# A nanobody interface on a bacterial metallo-beta-lactamase domain

A glutamate lay in the middle of the modelled site, on a beta strand of a bacterial metallo-beta-lactamase domain-containing protein, with nonpolar side chains to one side and a charged loop to the other. The binder was a nanobody of 113 residues. All structures and binding effects described here were computed, and none was measured.

Target sequence: MEVFFPGSSKVDRRFAVEFVELREREPTLVGPASVTPFVVKHASGAPAYALRVEYGERVISYSGDTEWTESLVDAARGADLFVCEAYFFEKKIKYHLDYQTLRENRHRLDCRRVVLTHMKADMLHRHDEADMECAHDGLVITL

Starting nanobody: DVQLVESGGGLVQPGGSLRLSCAASESISGASPMAWYRQGPGEQRELVAVITKIDLTNYADSVKGRFTISRDNAKNMVYLLMSNLRPEDTAVYYCNRYIFGPWGQGTQVTVSS

Co-folded model of the target and the binder:
């Protein structure tokens, strides 16, 4: 199945496209930002990454889909914002991080603010029981 | 924008070492990324080294293992320690925050036998 547009390489492009290879724990400049990937625990095959983005004096990190892994501690270090998966409230499923596990490890995340995302219905229904900030549609964070 | 002034260049023999300094006009403790670039005669400016807020570093392949970027936030300084210098390292070296401001004058490094 061709899930991507056939002949996309022949499309009239109105902007330059550059591909930048990211290598684990190596900061790479993408325009005015530094992007550093950290290997996490999700699906075998191609590496899954948490991302640390540094721009000016602000740092935003994103967990991606992952089980708890020590790489998250490094990815979040010194971040102004760590956007982190909390798939279920306490149900543990391979390749995904639950709120309970994240809460137990929160003290190891040296960052100013954690916002939970990628929440399934179980987690969403119980978000008022969480003592961590949950994202919602329309949330705007100013750093 | 933060002003950055490069210094420490000079003439050195192949295999020699130099330490370049970049003095910032304002605190750099929160700044990320900080970087060194270089421009050889007739060449385009190229990235040499980058350092993040948490001291993660990366280097151009041509200098990996020979150059080290570091910073001293207390002194508002960024450094480039260059070892085992080669003639092809001859260039004007510039320090910059990756968020654009004007380029400084740079500091000349000449590696000549």
């Amino acid at each position: 199945m061709e899930v991507f547009f056939p002949g996309s390489s022949k499309v009239d492009r109105r902007f330059a496209v550059e591909f930048v290879e990211l290598r684990e724990r190596e900061p790479t400049l993408v325009g005015p930002a530094s992007v550093t990937p950290f290997v996490v625990k999700h699906a075998s095959g191609a590496p899954a990454y948490a991302l640390r983005v540094e721009y000016g004096e602000r740092v935003i990190s994103y967990s991606g889909d992952t089980e708890w892994t020590e790489s998250l501690v490094d990815a979040a270090r010194g971040a102004d914002l760590f956007v982190c998966e909390a798939y279920f409230f306490e149900k543990k499923i391979k390749y995904h991080l639950d709120y309970q596990t994240l809460r137990e490890n929160r003290h190891r995340l040296d960052c100013r603010r954690v916002v939970l995302t990628h929440m399934k219905a179980d987690m969403l229904h119980r978000h008022d029981e969480a003592d961590m900030e949950c994202a919602h549609d329309g949330l705007v964070i100013t750093l | 924008d933060v002003q950055l002034v490069e210094s420490g260049g000079g003439l050195v023999q192949p295999g020699g070492s130099l330490r370049l300094s970049c003095a910032a006009s304002e605190s750099i403790s929160g700044a990320s990324p900080m970087a060194w670039y270089r421009q050889g005669p007739g060449e385009q400016r190229e990235l040499v080294a980058v350092i993040t807020k948490i001291d993660l570093t990366n280097y151009a392949d041509s200098v990996k293992g020979r150059f080290t970027i570091s910073r001293d936030n207390a002194k508002n300084m960024v450094y480039l320690l260059m070892s085992n210098l080669r003639p092809e390292d001859t260039a004007v070296y510039y320090c910059n925050r990756y968020i654009f401001g004007p380029w400084g004058q740079g500091t000349q490094v000449t590696v000549s036998s």

Numbering is sequential along each chain and follows no antibody scheme. Initially, the binder's CDR1 and CDR2 loops met at that glutamate, the target's Glu54. CDR2 also covered the target's Pro27 and Leu29, while CDR3 reached its Pro32. In each round a script changed the best nanobody so far, called the template, and the variant was compared with it.

## CDR1 and the target's central strands

The first round put leucine in place of Ala31 and Pro33 in CDR1, and proline in place of Thr57 in CDR2. Ala31 had grazed the target's Gly56 and Glu57, Pro33 had rested on its Leu29 and Ser34, and Thr57 had brushed its Pro27. The variant scored above the starting design and became the template. Leu33 kept the contact with the target's Ser34, while the other new side chains made only glancing contacts. Elsewhere, the binder's Ser32 moved its backbone hydrogen bond from the target's Gly56 to Glu57, its Leu56 reached the target's Arg25, and its Tyr98 bonded to the backbone of the target's Gly31. The interface appeared to have resettled, and no single change could be credited.

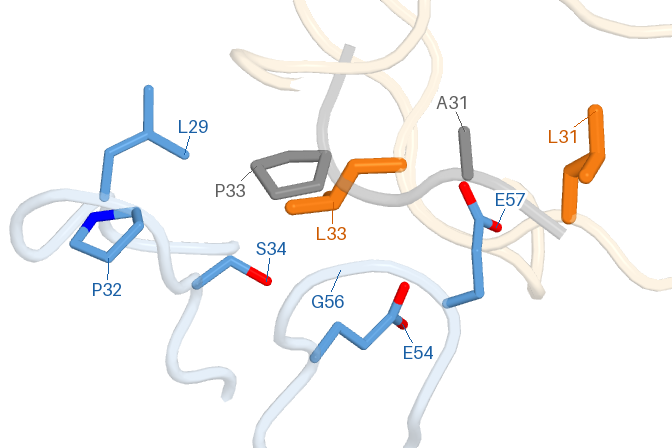
Leucine in place of Pro33 and Ala31, near the target's Leu29, Ser34 and Glu57, with old side chains gray, new ones orange and target residues blue. Each close-up shows one of several predicted models, with close polar atoms joined by dashes; the text follows the consensus of the predictions, so the two can differ.

Next came arginine in place of Gly30, which had scarcely reached the target's Glu57, and alanine in place of Ser32, which had hydrogen-bonded to its Glu54 and Glu57. The pair was predicted to be beneficial and was carried forward. Arg30 formed a salt bridge with the target's Glu57, against which the binder's Leu31 now packed. Ala32 lay on the target's Glu54 and made a backbone-to-backbone hydrogen bond with its Gly56. Charge pairing was a plausible reason, although it was not tested alone.

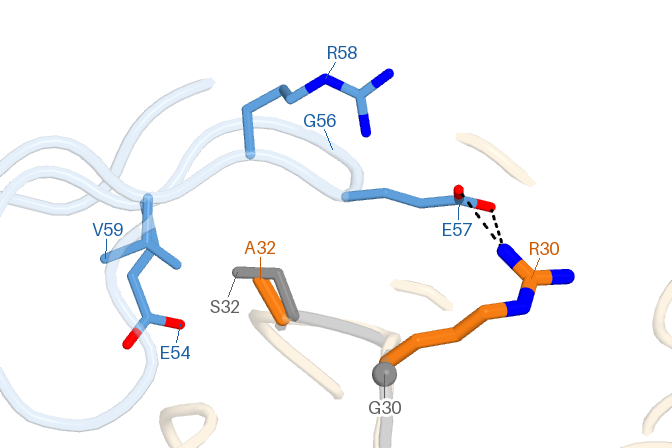
Arginine in place of Gly30 and alanine in place of Ser32, beside the target's Glu54, Gly56 and Glu57.

## CDR2 across the sheet

A round in CDR2 combined histidine in place of Val50, methionine in place of Lys53 and serine in place of Asn58. Val50 had touched the target's Leu29, Lys53 had hydrogen-bonded to its Glu54 and Gly78, and Asn58 had lain against its Glu26 and Pro27, bonding to the proline's backbone. This variant scored far below the template. His50 gained a hydrogen bond to the target's Ser34, Met53 lost the bond to its Gly78, and Ser58 no longer reached its Glu26. Burying a larger, polar histidine against a leucine may have been costly, but the changes could not be separated.

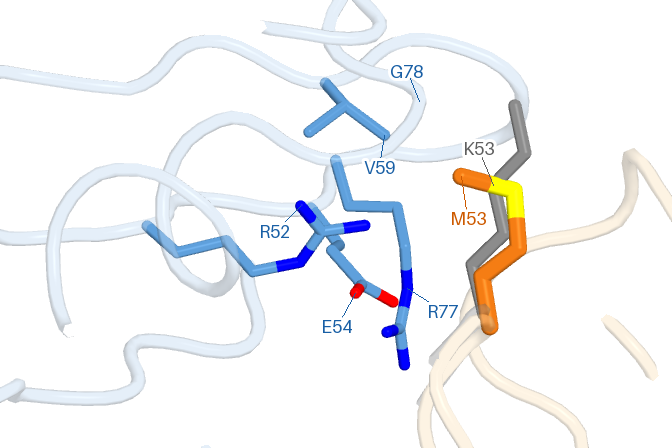
Methionine in place of Lys53, near the target's Arg52, Glu54 and Gly78.

Tyrosine was then tried in place of Leu56, which had packed against the target's Arg25 and Phe38. The change was predicted to be strongly deleterious. The variant could not be placed reliably on the target, so crowding by the rigid ring remained a conjecture.

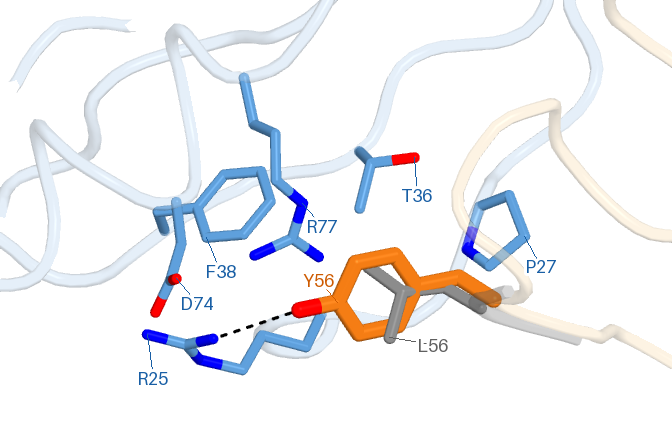
Tyrosine in place of Leu56, with the target's Arg25, Pro27 and Phe38.

## The aromatic residues of CDR3

The binder's Tyr98 lay against the target's Leu29 and Pro32 and hydrogen-bonded to the backbone of its Gly31. With phenylalanine in place of Tyr98, the design scored below the template. The ring kept its packing, but the hydrogen bond disappeared with the hydroxyl, suggesting that this bond contributed to predicted binding.

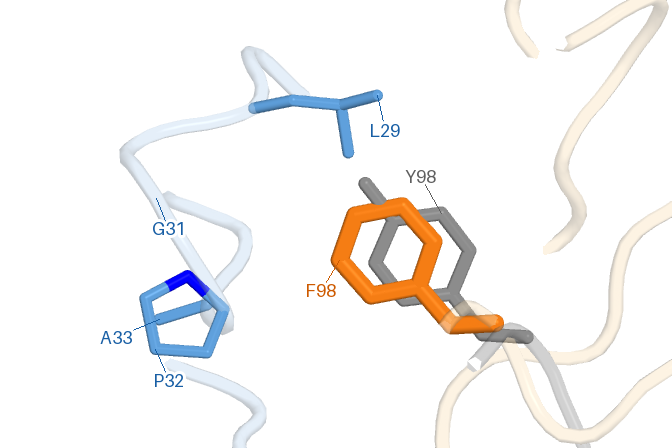
Phenylalanine in place of Tyr98, beside the target's Leu29, Gly31 and Pro32.

The following round put leucine in place of Phe100, whose ring had rested on the target's Tyr55 and Gly56. This was predicted to be deleterious. Leu100 only skimmed the target's Gly56, and a new salt bridge between the binder's Lys64 and the target's Glu26 did not compensate. A broad, flat ring probably covered this surface better than a branched side chain.

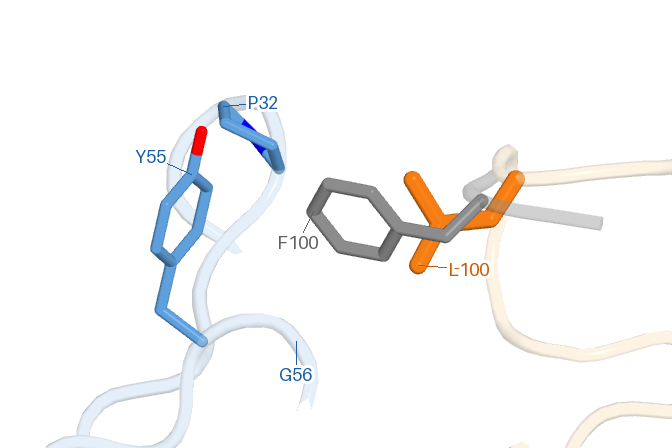
Leucine in place of Phe100, near the target's Pro32, Tyr55 and Gly56.

## CDR1 at the acidic turn

Leucine in place of Ala32 was paired with asparagine in place of Phe100. The alanine had touched the target's Glu54 and bonded to its Gly56 backbone, while the phenylalanine had covered its Tyr55 and Gly56. The variant scored far below the template. Leu32 touched more of the target, from Glu54 to Val59, but lost the backbone bond, and Asn100 found no stable partner. Neighbouring contacts also lapsed, including that of the binder's Leu31 with the target's Glu57. Crowding in CDR1 may have compounded the loss of the ring.

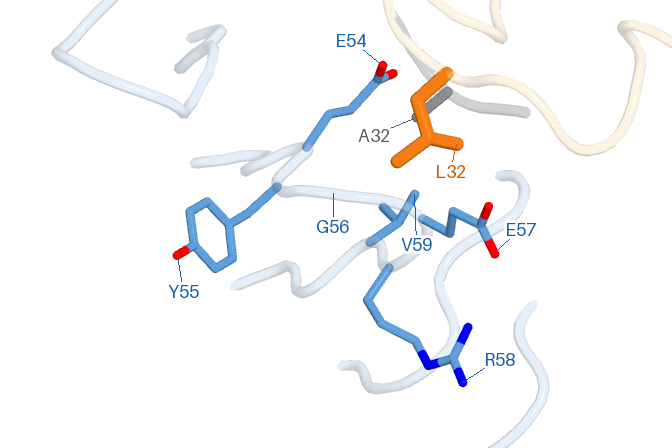
Leucine in place of Ala32, among the target's Glu54, Glu57, Arg58 and Val59.

Another round put phenylalanine in place of Arg30, the salt-bridge partner of the target's Glu57, and proline in place of Ala32, the backbone partner of its Gly56. Together they were predicted to be strongly deleterious. Phe30 hardly met the glutamate. The new proline packed into the turn without the backbone bond, and the binder's Lys53 lost its bond to the target's Glu54. Phenylalanine has no charge and proline no amide hydrogen to donate, so either could have been responsible.

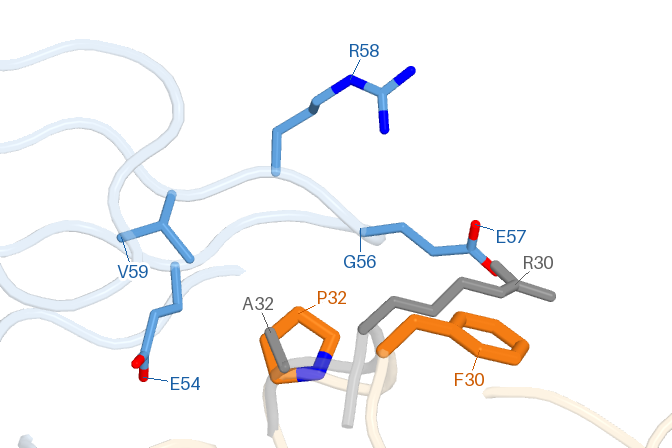
Phenylalanine in place of Arg30 and proline in place of Ala32, near the target's Glu54, Gly56 and Glu57.

Proline in place of Leu33 restored the starting residue at a position that now touched the target's Ser34 and made a backbone hydrogen bond to its Glu54. The reversion scored far below the template. Pro33 touched the glutamate but lost both earlier interactions, and the binder's Leu31 and Ala32 lost their packing. Proline's constrained backbone probably disturbed the loop, which suggested that Leu33 had contributed to the first round's gain.

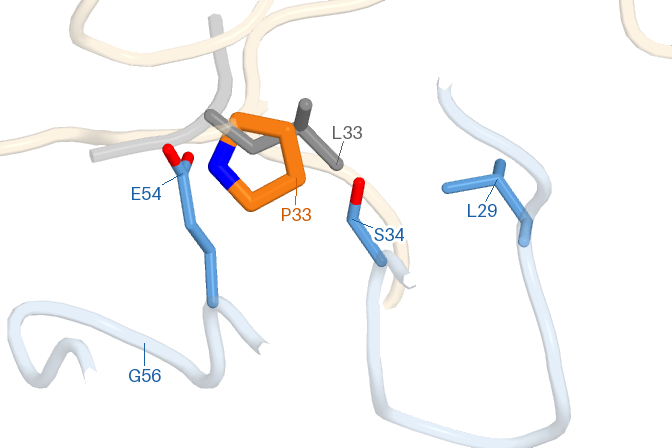
Proline in place of Leu33, beside the target's Leu29, Ser34 and Glu54.

## CDR2 and the edges of the site

Tryptophan was introduced in place of Asn58, which had contacted the target's Glu26 and Pro27 and bonded to the latter's backbone. The change was predicted to be beneficial, and this variant became the template. Trp58 gave up those contacts and lay on the target's Leu29. The binder's Leu56 shifted from the target's Phe38 to Pro27, and its Leu33 packed on the target's Glu54. Covering a leucine with the large indole ring was probably worth more than the lost hydrogen bond.

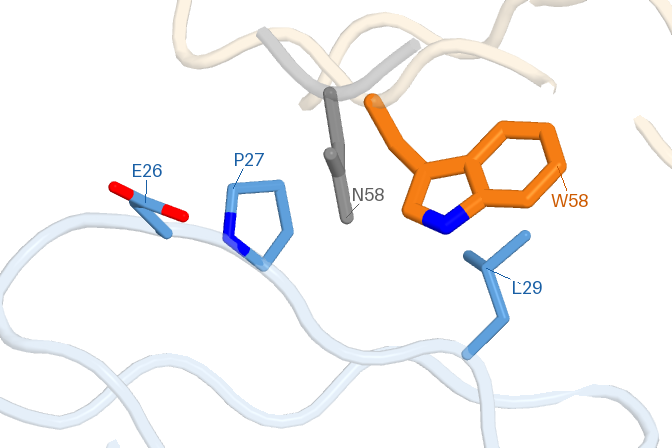
Tryptophan in place of Asn58, near the target's Glu26, Pro27 and Leu29.

Tryptophan was also tried in place of Leu56, now lying against the target's Arg25 and Pro27. It scored far below the template. Trp56 touched the same residues, so the contacts did not explain the loss, although the earlier tyrosine result also pointed to a poor fit for large rings.

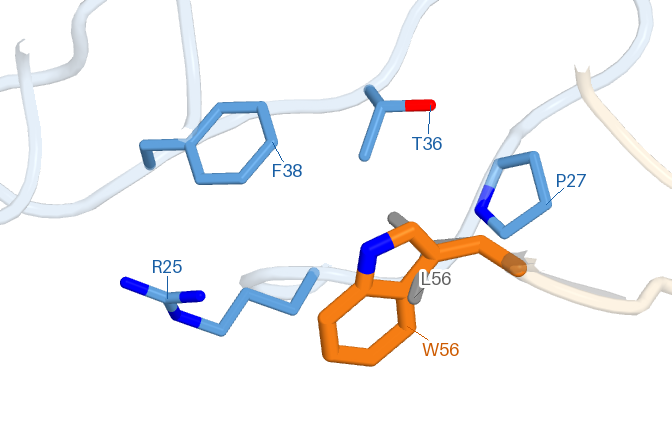
Tryptophan in place of Leu56, with the target's Arg25, Pro27 and Phe38.

The binder's Ile54 packed against the target's Arg52 and Arg77. Alanine in place of Ile54 was predicted to be deleterious. It reached only the target's Arg52. Arginine has a nonpolar stretch beneath its charged tip, and the longer isoleucine presumably covered these stretches better.

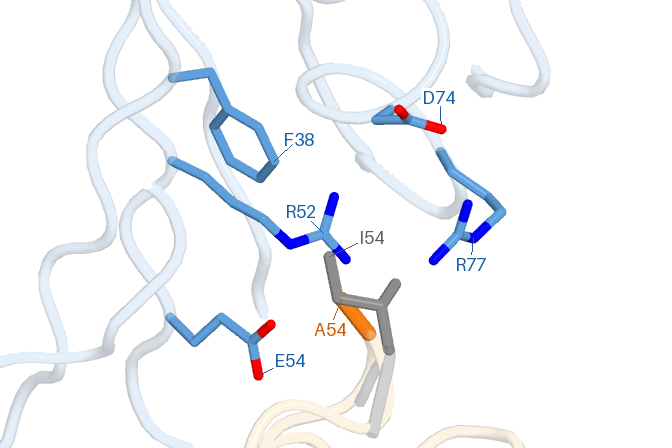
Alanine in place of Ile54, near the target's Arg52, Asp74 and Arg77.

## The three loops around the central glutamate

Tyrosine in place of Leu31 was combined with serine in place of Ala32. The old residues had rested on the target's Glu57 and Glu54, respectively. The pair was predicted to be neutral, and the template was retained. Both contacts persisted, and Ser32 added hydrogen bonds to the backbone of the target's Gly56 and Arg58, while the binder's Lys53 lost its bond to the target's Gly78. The new bonds may merely have replaced bonds to water.

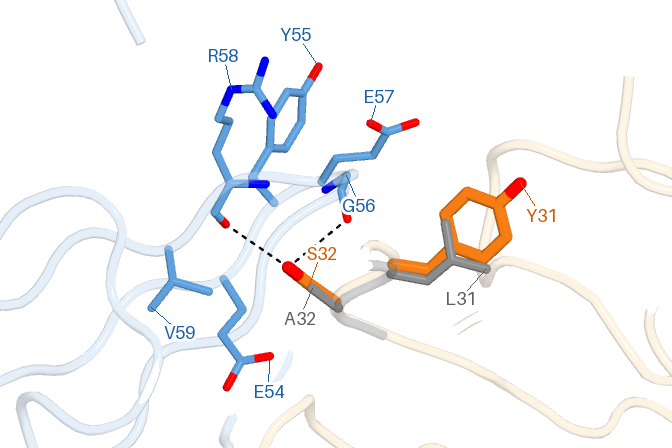
Tyrosine in place of Leu31 and serine in place of Ala32, beside the target's Glu54, Gly56, Glu57 and Arg58.

The next round put glycine in place of Leu33, which had packed on the target's Ser34 and Glu54, and aspartate in place of Ile99, which had packed on its Pro32. The variant scored far below the template. Its position on the target was uncertain. Both changes removed nonpolar surface, and one added a charge near an acidic site, but their effects could not be distinguished.

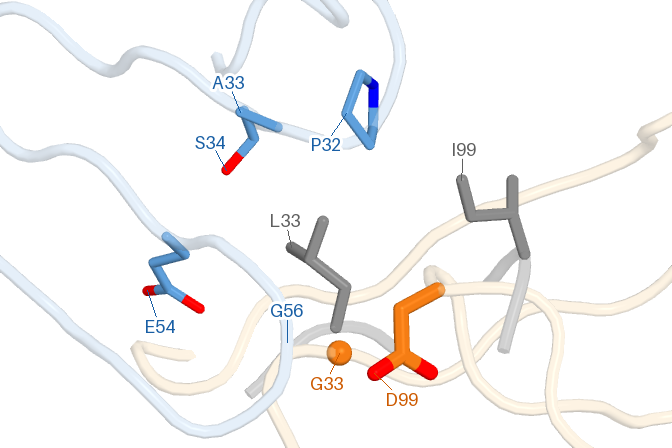
Glycine in place of Leu33 and aspartate in place of Ile99, laid onto the template's pose near the target's Pro32, Ser34 and Glu54.

With threonine in place of Leu56, the residue against the target's Arg25 and Pro27, the design scored below the template. Thr56 kept only the proline contact, although the binder's Ile54 gained a backbone bond to the target's Arg77. Threonine seemed too short where the aromatics had seemed too bulky.

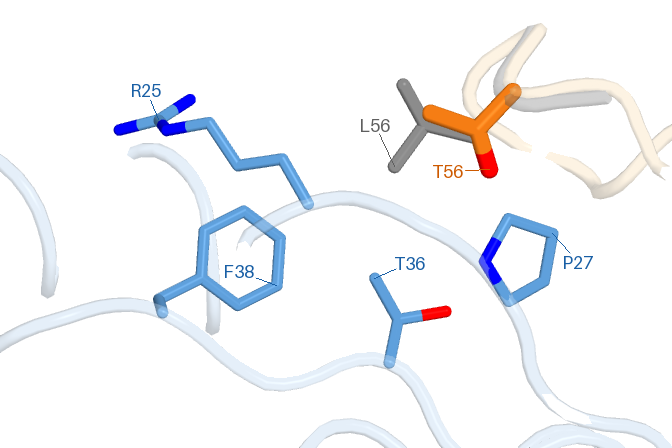
Threonine in place of Leu56, near the target's Arg25 and Pro27.

Tryptophan in place of Leu33, over the target's Ser34 and Glu54, was predicted to be strongly deleterious. No dependable binding geometry emerged. The indole may have been too large for this central position, where leucine had outperformed every alternative tried.

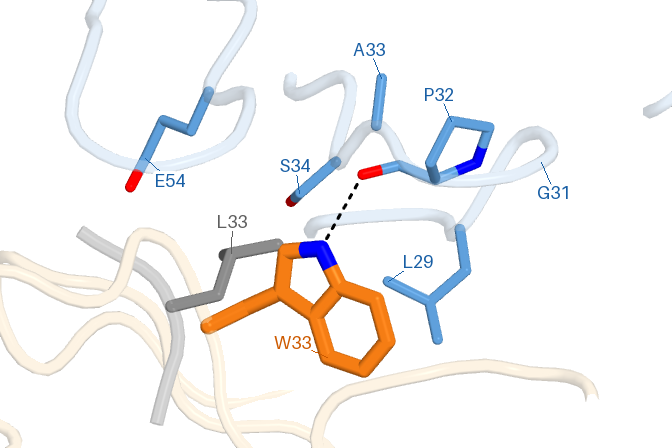
Tryptophan in place of Leu33, with the target's Leu29, Ser34 and Glu54.

Serine was tried in place of Lys53, which had bonded through its backbone to the target's Glu54 and had also bonded to the backbone of its Gly78. The change was predicted to be neutral and was not kept. Ser53 preserved the first bond and exchanged the second for hydrogen bonds to the target's Arg52 and Glu54. The lysine's charge therefore appeared dispensable.

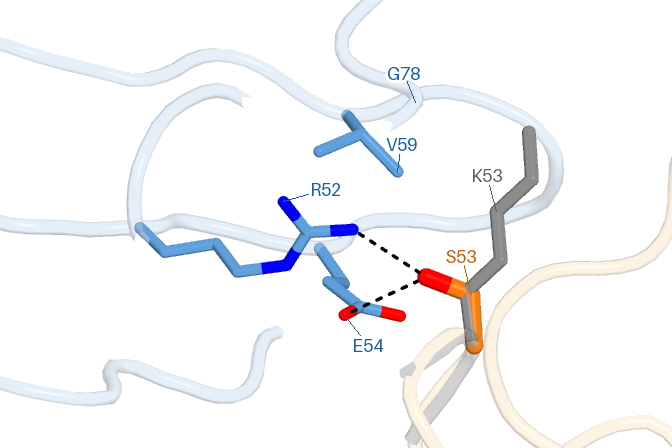
Serine in place of Lys53, beside the target's Arg52, Glu54 and Gly78.

## What the predictions favored

The best design was the template established by tryptophan in place of Asn58, which also carried Arg30, Leu31, Ala32, Leu33 and Pro57. It scored far above the starting nanobody, and its interface was modelled with confidence.

Final nanobody: DVQLVESGGGLVQPGGSLRLSCAASESISRLALMAWYRQGPGEQRELVAVITKIDLPWYADSVKGRFTISRDNAKNMVYLLMSNLRPEDTAVYYCNRYIFGPWGQGTQVTVSS

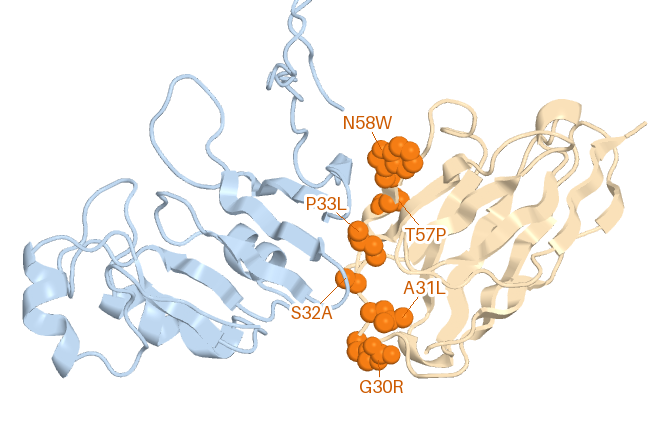
The final complex, with the target pale blue, the binder pale orange and side chains that differ from the start as orange spheres.

Around the target's Glu54 and Glu57, the predictions favored a small residue at binder position 32, leucine at 33 and a backbone hydrogen bond from 53. The binder's Arg30 and Arg97 paired with the target's Glu57, although neither was tested alone. Positions 31 and 53 appeared to tolerate other side chains.

Over the target's Leu29 and the following loop, they favored tryptophan at binder position 58 and tyrosine, with its hydroxyl, at 98. Phenylalanine at 100 suited the target's Tyr55 and Gly56. Medium-sized aliphatic residues suited the arginine-bearing edges, with isoleucine at binder position 54 and leucine at 56.

The predictions argued against proline or tryptophan at binder position 33, large rings at 56, shorter side chains at 54 or 56, and loss of the ring at 100. On evidence from combined changes only, they also disfavored leucine or proline at 32 and removal of the charge at 30.